# Designing an antibody Fv against a putative addiction module antidote protein

Target, a bacterial putative addiction module antidote protein: MAKKTKKPYREHDADFVTRLKDPEFAYEYLKATLDEKDMPEVFMDALSHVAKAKGVREIATETKLNRENLYKLLSKDGNPTLSSLYSILDALGLKLSLEPKKKAI

Starting Fv, with heavy (HC) and light (LC) chains each numbered sequentially: VH: QVQLVQSGAEVKKPGSSVKVSCKASGYDLFVFRASWVRQAPGQGLEYLGIIFPVSGKPNYNEKFKGRVTITADKSTSTAYMELSSLRSEDTAVYYCARFVTTDSSYLRASDVWGQGTMVTVSS VL: DVVMTQSPLSLPVTLGQPASISCRSSQSRLLWLSSESLYWFQQRPGQSPRRLIYKGSNRDSGVPDRFSGSGSGTDFTLKISRVEAEDVGVYYCMQRLRSPYTFGQGTKLEIK

Backbone model:
Amino acid sequence: MAKKTKKPYREHDADFVTRLKDPEFAYEYLKATLDEKDMPEVFMDALSHVAKAKGVREIATETKLNRENLYKLLSKDGNPTLSSLYSILDALGLKLSLEPKKKAI
Amino acid sequence: QVQLVQSGAEVKKPGSSVKVSCKASGYDLFVFRASWVRQAPGQGLEYLGIIFPVSGKPNYNEKFKGRVTITADKSTSTAYMELSSLRSEDTAVYYCARFVTTDSSYLRASDVWGQGTMVTVSS
Amino acid sequence: DVVMTQSPLSLPVTLGQPASISCRSSQSRLLWLSSESLYWFQQRPGQSPRRLIYKGSNRDSGVPDRFSGSGSGTDFTLKISRVEAEDVGVYYCMQRLRSPYTFGQGTKLEIK
Repeated sequence: MAKKTKKPYREHDADFVTRLKDPEFAYEYLKATLDEKDMPEVFMDALSHVAKAKGVREIATETKLNRENLYKLLSKDGNPTLSSLYSILDALGLKLSLEPKKKAI
Repeated sequence: QVQLVQSGAEVKKPGSSVKVSCKASGYDLFVFRASWVRQAPGQGLEYLGIIFPVSGKPNYNEKFKGRVTITADKSTSTAYMELSSLRSEDTAVYYCARFVTTDSSYLRASDVWGQGTMVTVSS
Repeated sequence: DVVMTQSPLSLPVTLGQPASISCRSSQSRLLWLSSESLYWFQQRPGQSPRRLIYKGSNRDSGVPDRFSGSGSGTDFTLKISRVEAEDVGVYYCMQRLRSPYTFGQGTKLEIK
């Protein structure tokens, strides 16, 4: 649910969790964390936040990962395989892709 | 829509610490990141570091590592920068800012800067 | 640290005339490969800085199209096609490729 027209300046944590259930916001949140190449752990935290907002149980079912393993993979110390990352992202309605860097003109 | 309001000017003695606050109104900035930049009088801009307020994870300019601590309080939508062991060279205007690199209209690609906080370090 | 060197440091311009500000990086290979790491900021007198150009050539929201960014390798340029009175201020380039992010020393634009 994307609500851009009312009270865009609310100042409390509850709005963040609610916003993560909005697919467009969740996507932009994850995308923004990739801008910091020196902080890959921020992306993993963000992925965990999005997964928890969507429902870890549902993610586990769709990825065929057990729930406890999924929590471990999504922790800041987690190191998912590329296959697991693809599965988690797919369950979130996302795909992993590459874009070439823009060349200077 | 998003506005950053910083705490007032401070006068400090060498060797002490200062903690500058930066309160966000509008939750976009609260969600993503807060950067700190300073500007000594008549000088250019110098990057101090960044925090992702939700994760609480900072990254610092190595020049200031050990003296700078950047934190955030999600419940009050406020970021903080604390600089310890102050020297006269730390006299500057300290800015908090959000300049996210995404160009999504949903997140508003334009930056937001606080009004600045003058910190004067003198005997 | 990557050093960003701006030229000129002082730029007097007649209203309506073009202006050009140069920014050079000490780290040629990395910047050549990633123009998306270069940013331009404007600081009007007595105000906080504002971003003009992100990722080399993209204008921020609300920035007039008379501002353009370009460049390759180690050399980058901010151009103002027709200078207006409101353009007075100091302009900074910034690299965001390698921590710590660093700014140029600034170019003061003045109306003659």

All structures and binding effects here are computed, not measured.

## 1. HC V31Y, S55L, K57V and LC S35R

Problem: What do these substitutions in CDR-H1, H2 and L1 do?

Solution: They are predicted to weaken binding greatly, so the starting design remains the reference. There, HC Val31 touches target Phe16, Phe25 and Tyr29, HC Ser55 and Lys57 meet target Asp45, and LC Ser35 touches target Ala104. Losing the lysine's salt bridge may matter, but the mutant cannot be placed reliably.

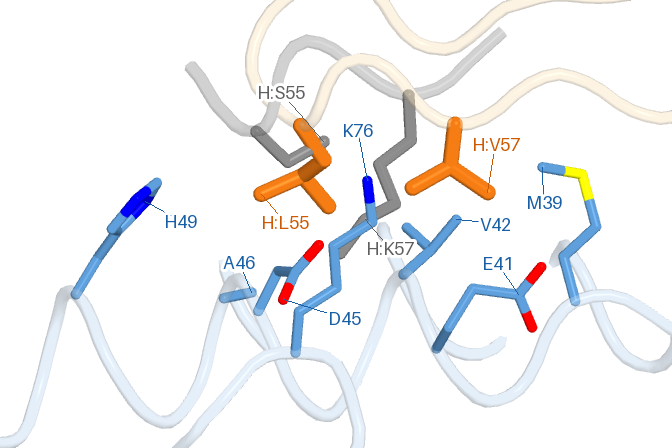
HC K57V and S55L near target Val42 and Asp45, with old side chains gray, new ones orange and target residues blue. The close-ups each come from a single predicted structure, whose polar contacts are dashed; some don't hold up in repeat predictions, and the text doesn't count them.

## 2. HC V31I, V54A, Y106R and LC S34A

Problem: How does this mutant, spanning every HC CDR and CDR-L1, fare?

Solution: It is predicted to destabilize the complex and is dropped. In the reference, HC Val31 and Val54 touch target Phe16, HC Tyr106 hydrogen-bonds to target Arg19 and Asp22, and LC Ser34 meets target Lys101. The new contacts are too uncertain to assign blame.

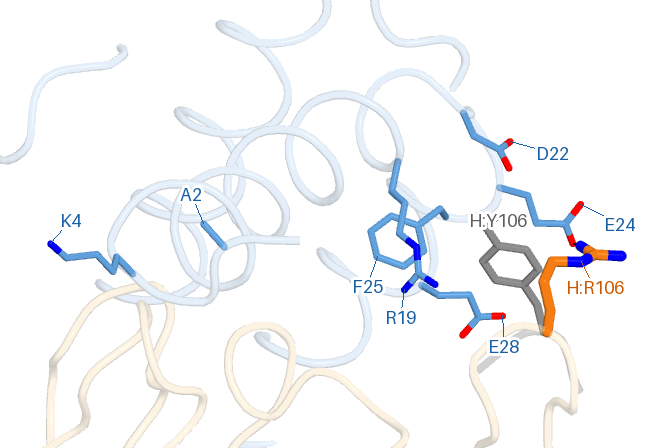
HC Y106R near target Arg19, Asp22 and Glu24.

## 3. HC N59V and LC S35Y

Problem: What happens with more hydrophobic residues in CDR-H2 and L1?

Solution: Predicted binding weakens sharply, and the reference stands. HC Asn59 originally lies against target Met39, and LC Ser35 against target Ala104. Without a dependable mutant structure, the cause is unclear.

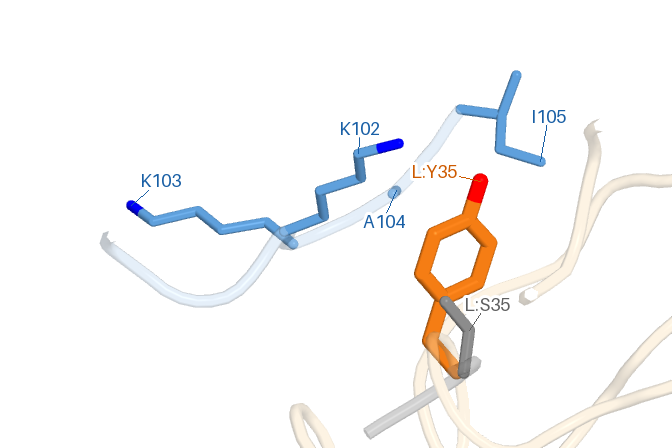
LC S35Y near target Lys103, Ala104 and Ile105.

## 4. HC K57T and Y106K

Problem: What if CDR-H2 loses a lysine and CDR-H3 gains one?

Solution: The pair is predicted to weaken binding and is discarded. It removes the HC Lys57 salt bridge to target Asp45 and the HC Tyr106 ring resting on target Arg19, Glu24 and Phe25. What replaces these contacts is unresolved.

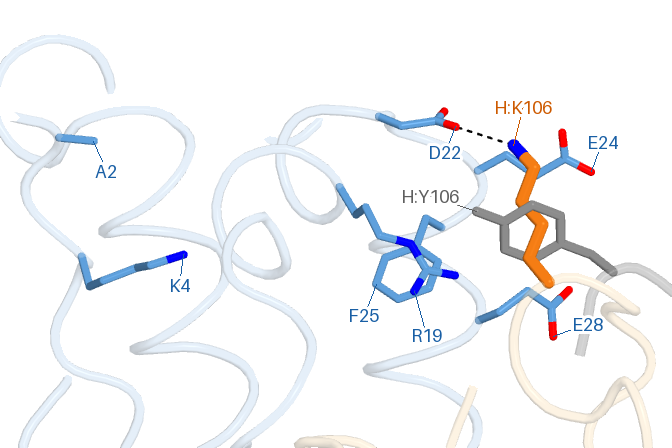
HC Y106K near target Arg19, Glu24 and Phe25.

## 5. HC S55D, N59G, T101R and Y106R

Problem: How do new charges and a glycine affect CDR-H2 and H3?

Solution: They are predicted to destabilize the complex severely, and none is kept. The original residues contact target Asp45, Met39, Asp35 and Asp22, respectively. HC Asp55 might repel target Asp45, though no trustworthy structure confirms this.

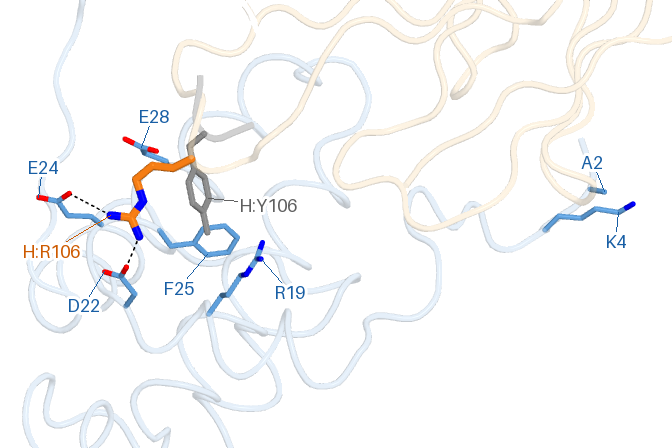
HC Y106R near target Asp22, Glu24 and Glu28.

## 6. LC L31E

Problem: What does a lone acidic substitution in CDR-L1 do?

Solution: Binding is predicted to weaken, so leucine stays. LC Leu31 has no lasting target contact and the mutant's placement is uncertain, so contacts do not explain the result.

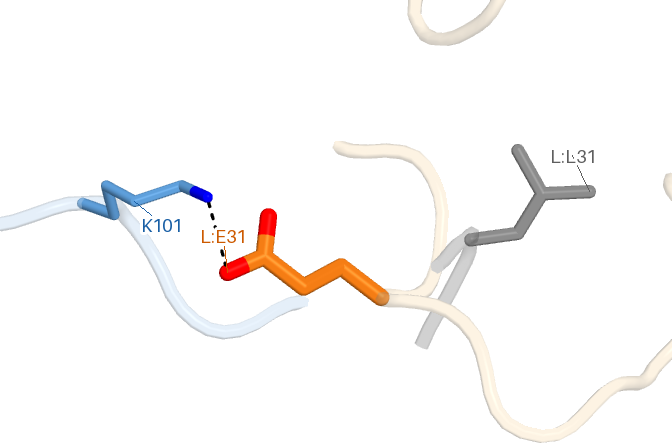
LC L31E with target Lys101.

## 7. HC S55N

Problem: What follows from a larger polar residue in CDR-H2?

Solution: Asparagine is predicted to destabilize the complex, and serine is retained. HC Ser55 sits against target Asp45. Space may be tight there, although the new side chain cannot be located confidently.

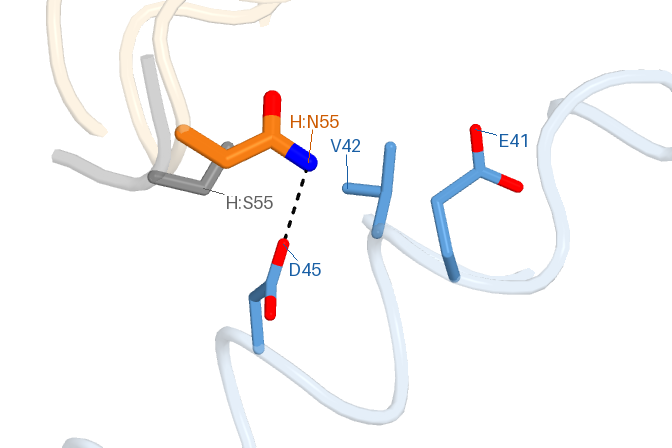
HC S55N near target Glu41, Val42 and Asp45.

## 8. HC Y27L and Y106F

Problem: What if tyrosines in CDR-H1 and H3 become nonpolar residues?

Solution: Weaker binding is predicted, leaving the reference unchanged. HC Tyr27 only grazes target Asp15 and Arg19, while HC Tyr106 hydrogen-bonds to target Arg19 and Asp22. Losing the latter hydroxyl may contribute, but the mutant's geometry is uncertain.

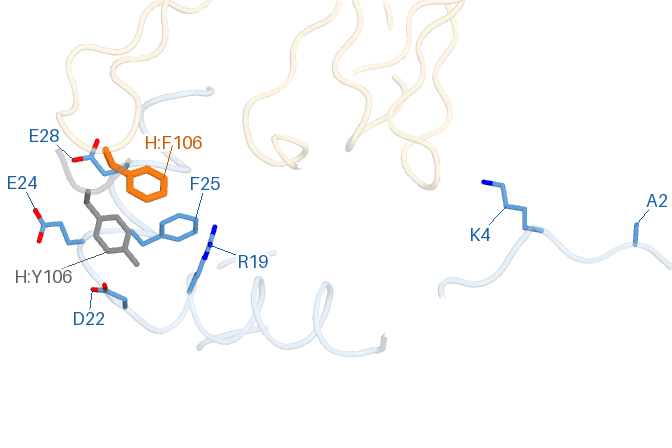
HC Y106F near target Arg19 and Asp22.

## 9. HC G26V and V31M

Problem: How do larger side chains in CDR-H1 fare?

Solution: Predicted binding is essentially unchanged, and neither is adopted. HC position 26 makes no steady contact either way. HC Met31 keeps target Phe16 but loses Phe25 and Tyr29, perhaps offset by a new salt bridge from HC Lys74 to target Asp13.

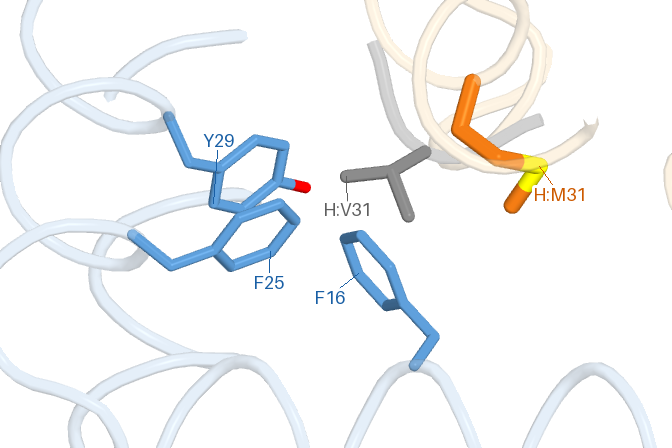
HC V31M near target Phe16, Phe25 and Tyr29.

## 10. HC R33W and LC R98Q

Problem: What comes of replacing arginines in CDR-H1 and L3?

Solution: This is predicted to stabilize the complex, giving a new reference. HC Arg33 forms salt bridges with target Asp35 and Glu36. Tryptophan instead hydrogen-bonds to the target Ala32 backbone and covers target Thr33, Glu36, Met39 and Val42. HC Phe52 shifts from target Glu36 and Met39 to Tyr29.

The broad ring plausibly suits this partly hydrophobic patch. LC position 98 has no steady contact before or after, but its contribution cannot be separated.

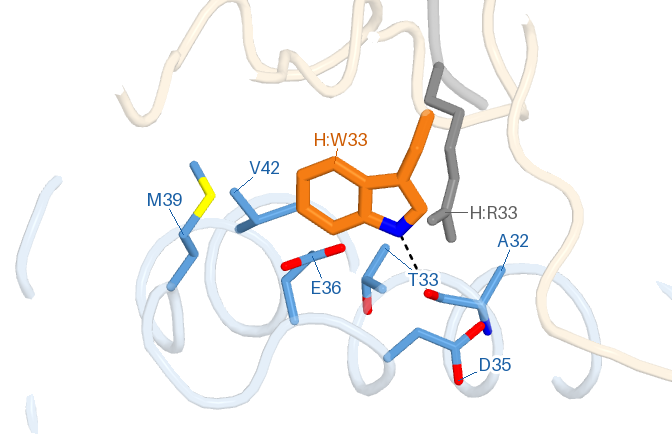
HC R33W near target Ala32, Glu36, Met39 and Val42.

## 11. HC F30T, S55A and LC W32S, S35Y

Problem: What if three side chains shrink and one grows across CDR-H1, H2 and L1?

Solution: The set is predicted to weaken binding and is dropped. HC Thr30 only brushes target His12, against which phenylalanine packs, and HC Ala55 loses target Asp45. LC position 35 still touches target Ala104, and LC position 32 remains without steady contact. Reduced packing, also at target Lys31 and Lys101, may outweigh a new salt bridge from HC Lys57 to target Glu41.

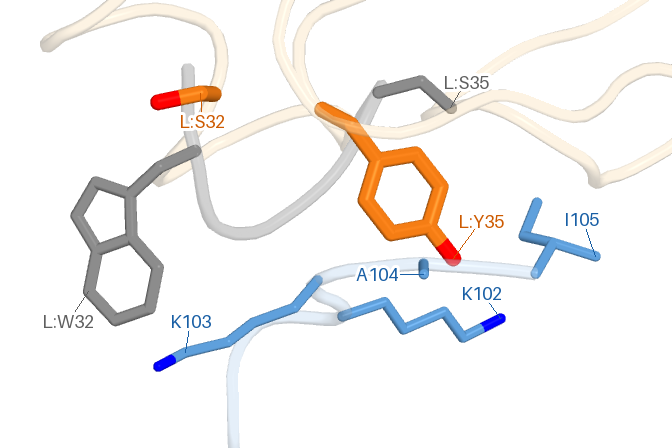
LC S35Y and W32S with target Lys103, Ala104 and Ile105.

## 12. HC N59T and LC L97Y

Problem: How does this CDR-H2 and L3 pair compare?

Solution: A less stable complex is predicted, so the reference holds. HC position 59 keeps target Met39, and LC position 97 keeps its backbone hydrogen bond to target Lys37. The cost may be indirect: HC Ile50 loses target Glu36, and LC Glu36 loses its hydrogen bond to the target Lys102 backbone.

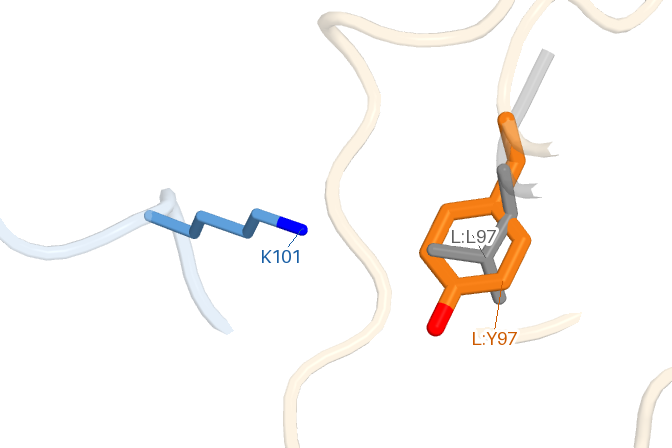
LC L97Y with target Lys101.

## 13. HC K57M

Problem: What does methionine do in place of this CDR-H2 lysine?

Solution: It is predicted to strengthen binding and joins the reference. Lysine touches target Glu41 and forms a salt bridge with Asp45, whereas methionine lies against target Glu41, Val42, Asp45 and Lys76. A long, uncharged chain apparently gains enough packing to repay the lost bridge. The shorter valine and threonine of mutants 1 and 4 may lack that reach, though neither is tested alone.

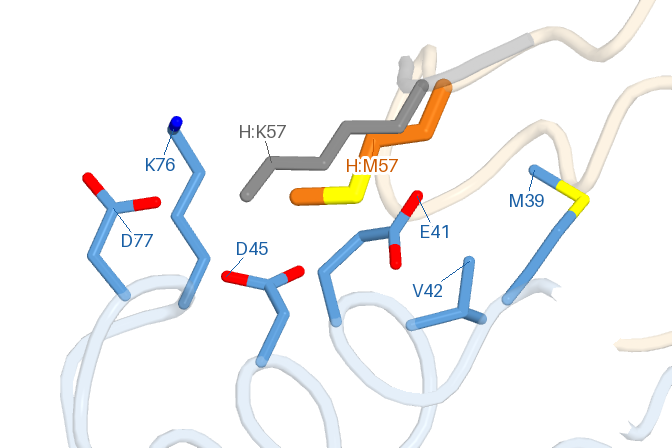
HC K57M near target Glu41, Val42, Asp45 and Lys76.

## 14. HC V31I, V100T, T102I and LC S35Y

Problem: What is the effect of this combination in CDR-H1, H3 and L1?

Solution: It is predicted to stabilize the complex, and all four carry forward. HC Ile31 keeps target Phe25 and trades Phe16 for Glu28 and Tyr29. Glancing contacts become packing for HC Ile102, on target Lys31 and Ala32, and for LC Tyr35, on target Lys103, Ala104 and Ile105. Target Asp35 loses a faint contact with HC position 100 and a backbone hydrogen bond from HC Thr101, but gains a salt bridge with LC Lys55.

Added packing may explain the gain, but no substitution earns sole credit. HC V31I and LC S35Y also occur in mutants that fare worse.

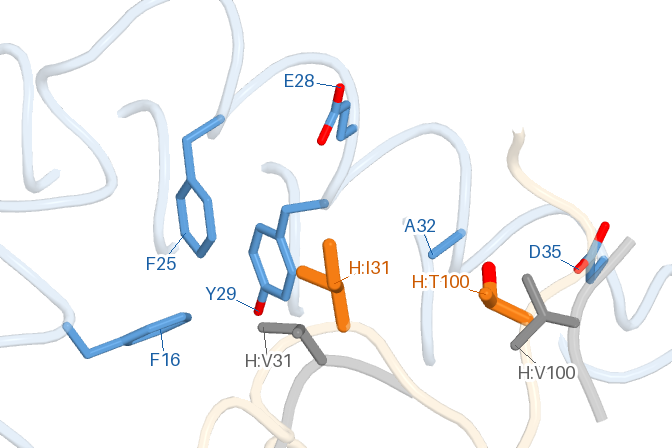
HC V31I and V100T with target Phe25, Glu28, Tyr29 and Asp35.

## 15. HC Y106R and L107Y

Problem: What happens when these CDR-H3 neighbors change together?

Solution: The pair is predicted to strengthen binding and is kept. HC Tyr106 hydrogen-bonds to target Asp22 and touches Glu24 and Glu28, while arginine forms salt bridges with all three. HC Leu107 skims target Glu28, while tyrosine packs against it and hydrogen-bonds to target Arg19.

Arginine appears to complement this acidic patch. Its presence in unfavorable mutants 2 and 5 suggests that accompanying substitutions can either enable or mask a benefit.

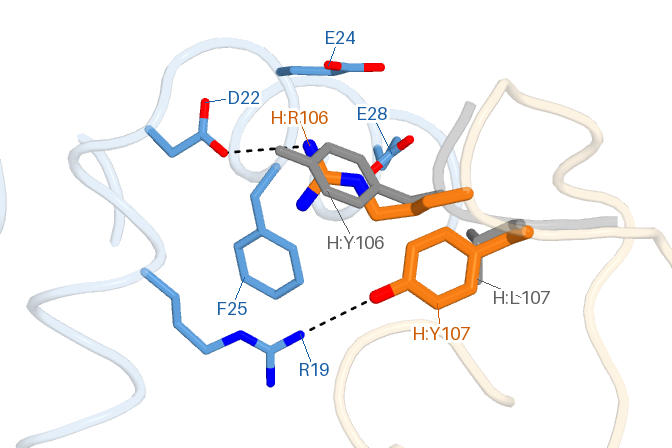
HC Y106R and L107Y near target Arg19, Asp22, Glu24 and Glu28.

## The final design

Mutant 15 is the best overall, with much stronger predicted binding than the start. It carries HC V31I, R33W, K57M, V100T, T102I, Y106R and L107Y, plus LC S35Y and R98Q.

Final sequence: VH: QVQLVQSGAEVKKPGSSVKVSCKASGYDLFIFWASWVRQAPGQGLEYLGIIFPVSGMPNYNEKFKGRVTITADKSTSTAYMELSSLRSEDTAVYYCARFTTIDSSRYRASDVWGQGTMVTVSS VL: DVVMTQSPLSLPVTLGQPASISCRSSQSRLLWLSYESLYWFQQRPGQSPRRLIYKGSNRDSGVPDRFSGSGSGTDFTLKISRVEAEDVGVYYCMQRLQSPYTFGQGTKLEIK

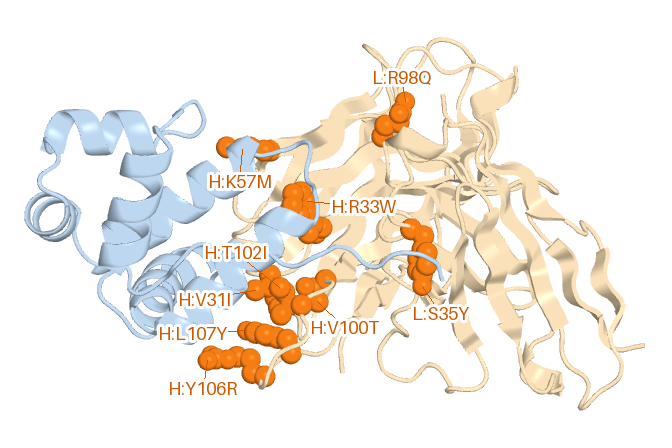
The final complex, with the target pale blue, the binder pale orange and substituted side chains as orange spheres.

## What this target wants

The predictions favor broad packing along the target's helices: aromatics at HC 30, 33 and 52, branched hydrophobic residues at HC 31, 54 and 102, and a long, uncharged chain at HC 57. Only that last preference rests on an isolated gain.

They also favor complementary polar partners: HC Arg106 for target Asp22, Glu24 and Glu28, HC Tyr107 for target Arg19, and LC Lys55 and Arg96 for target Asp35 and Glu36, respectively. LC Tyr35 and Glu36 meet the target's lysine-rich tail.

They disfavor HC S55N and LC L31E and, less certainly, shrinking HC Phe30 or replacing HC Asn59.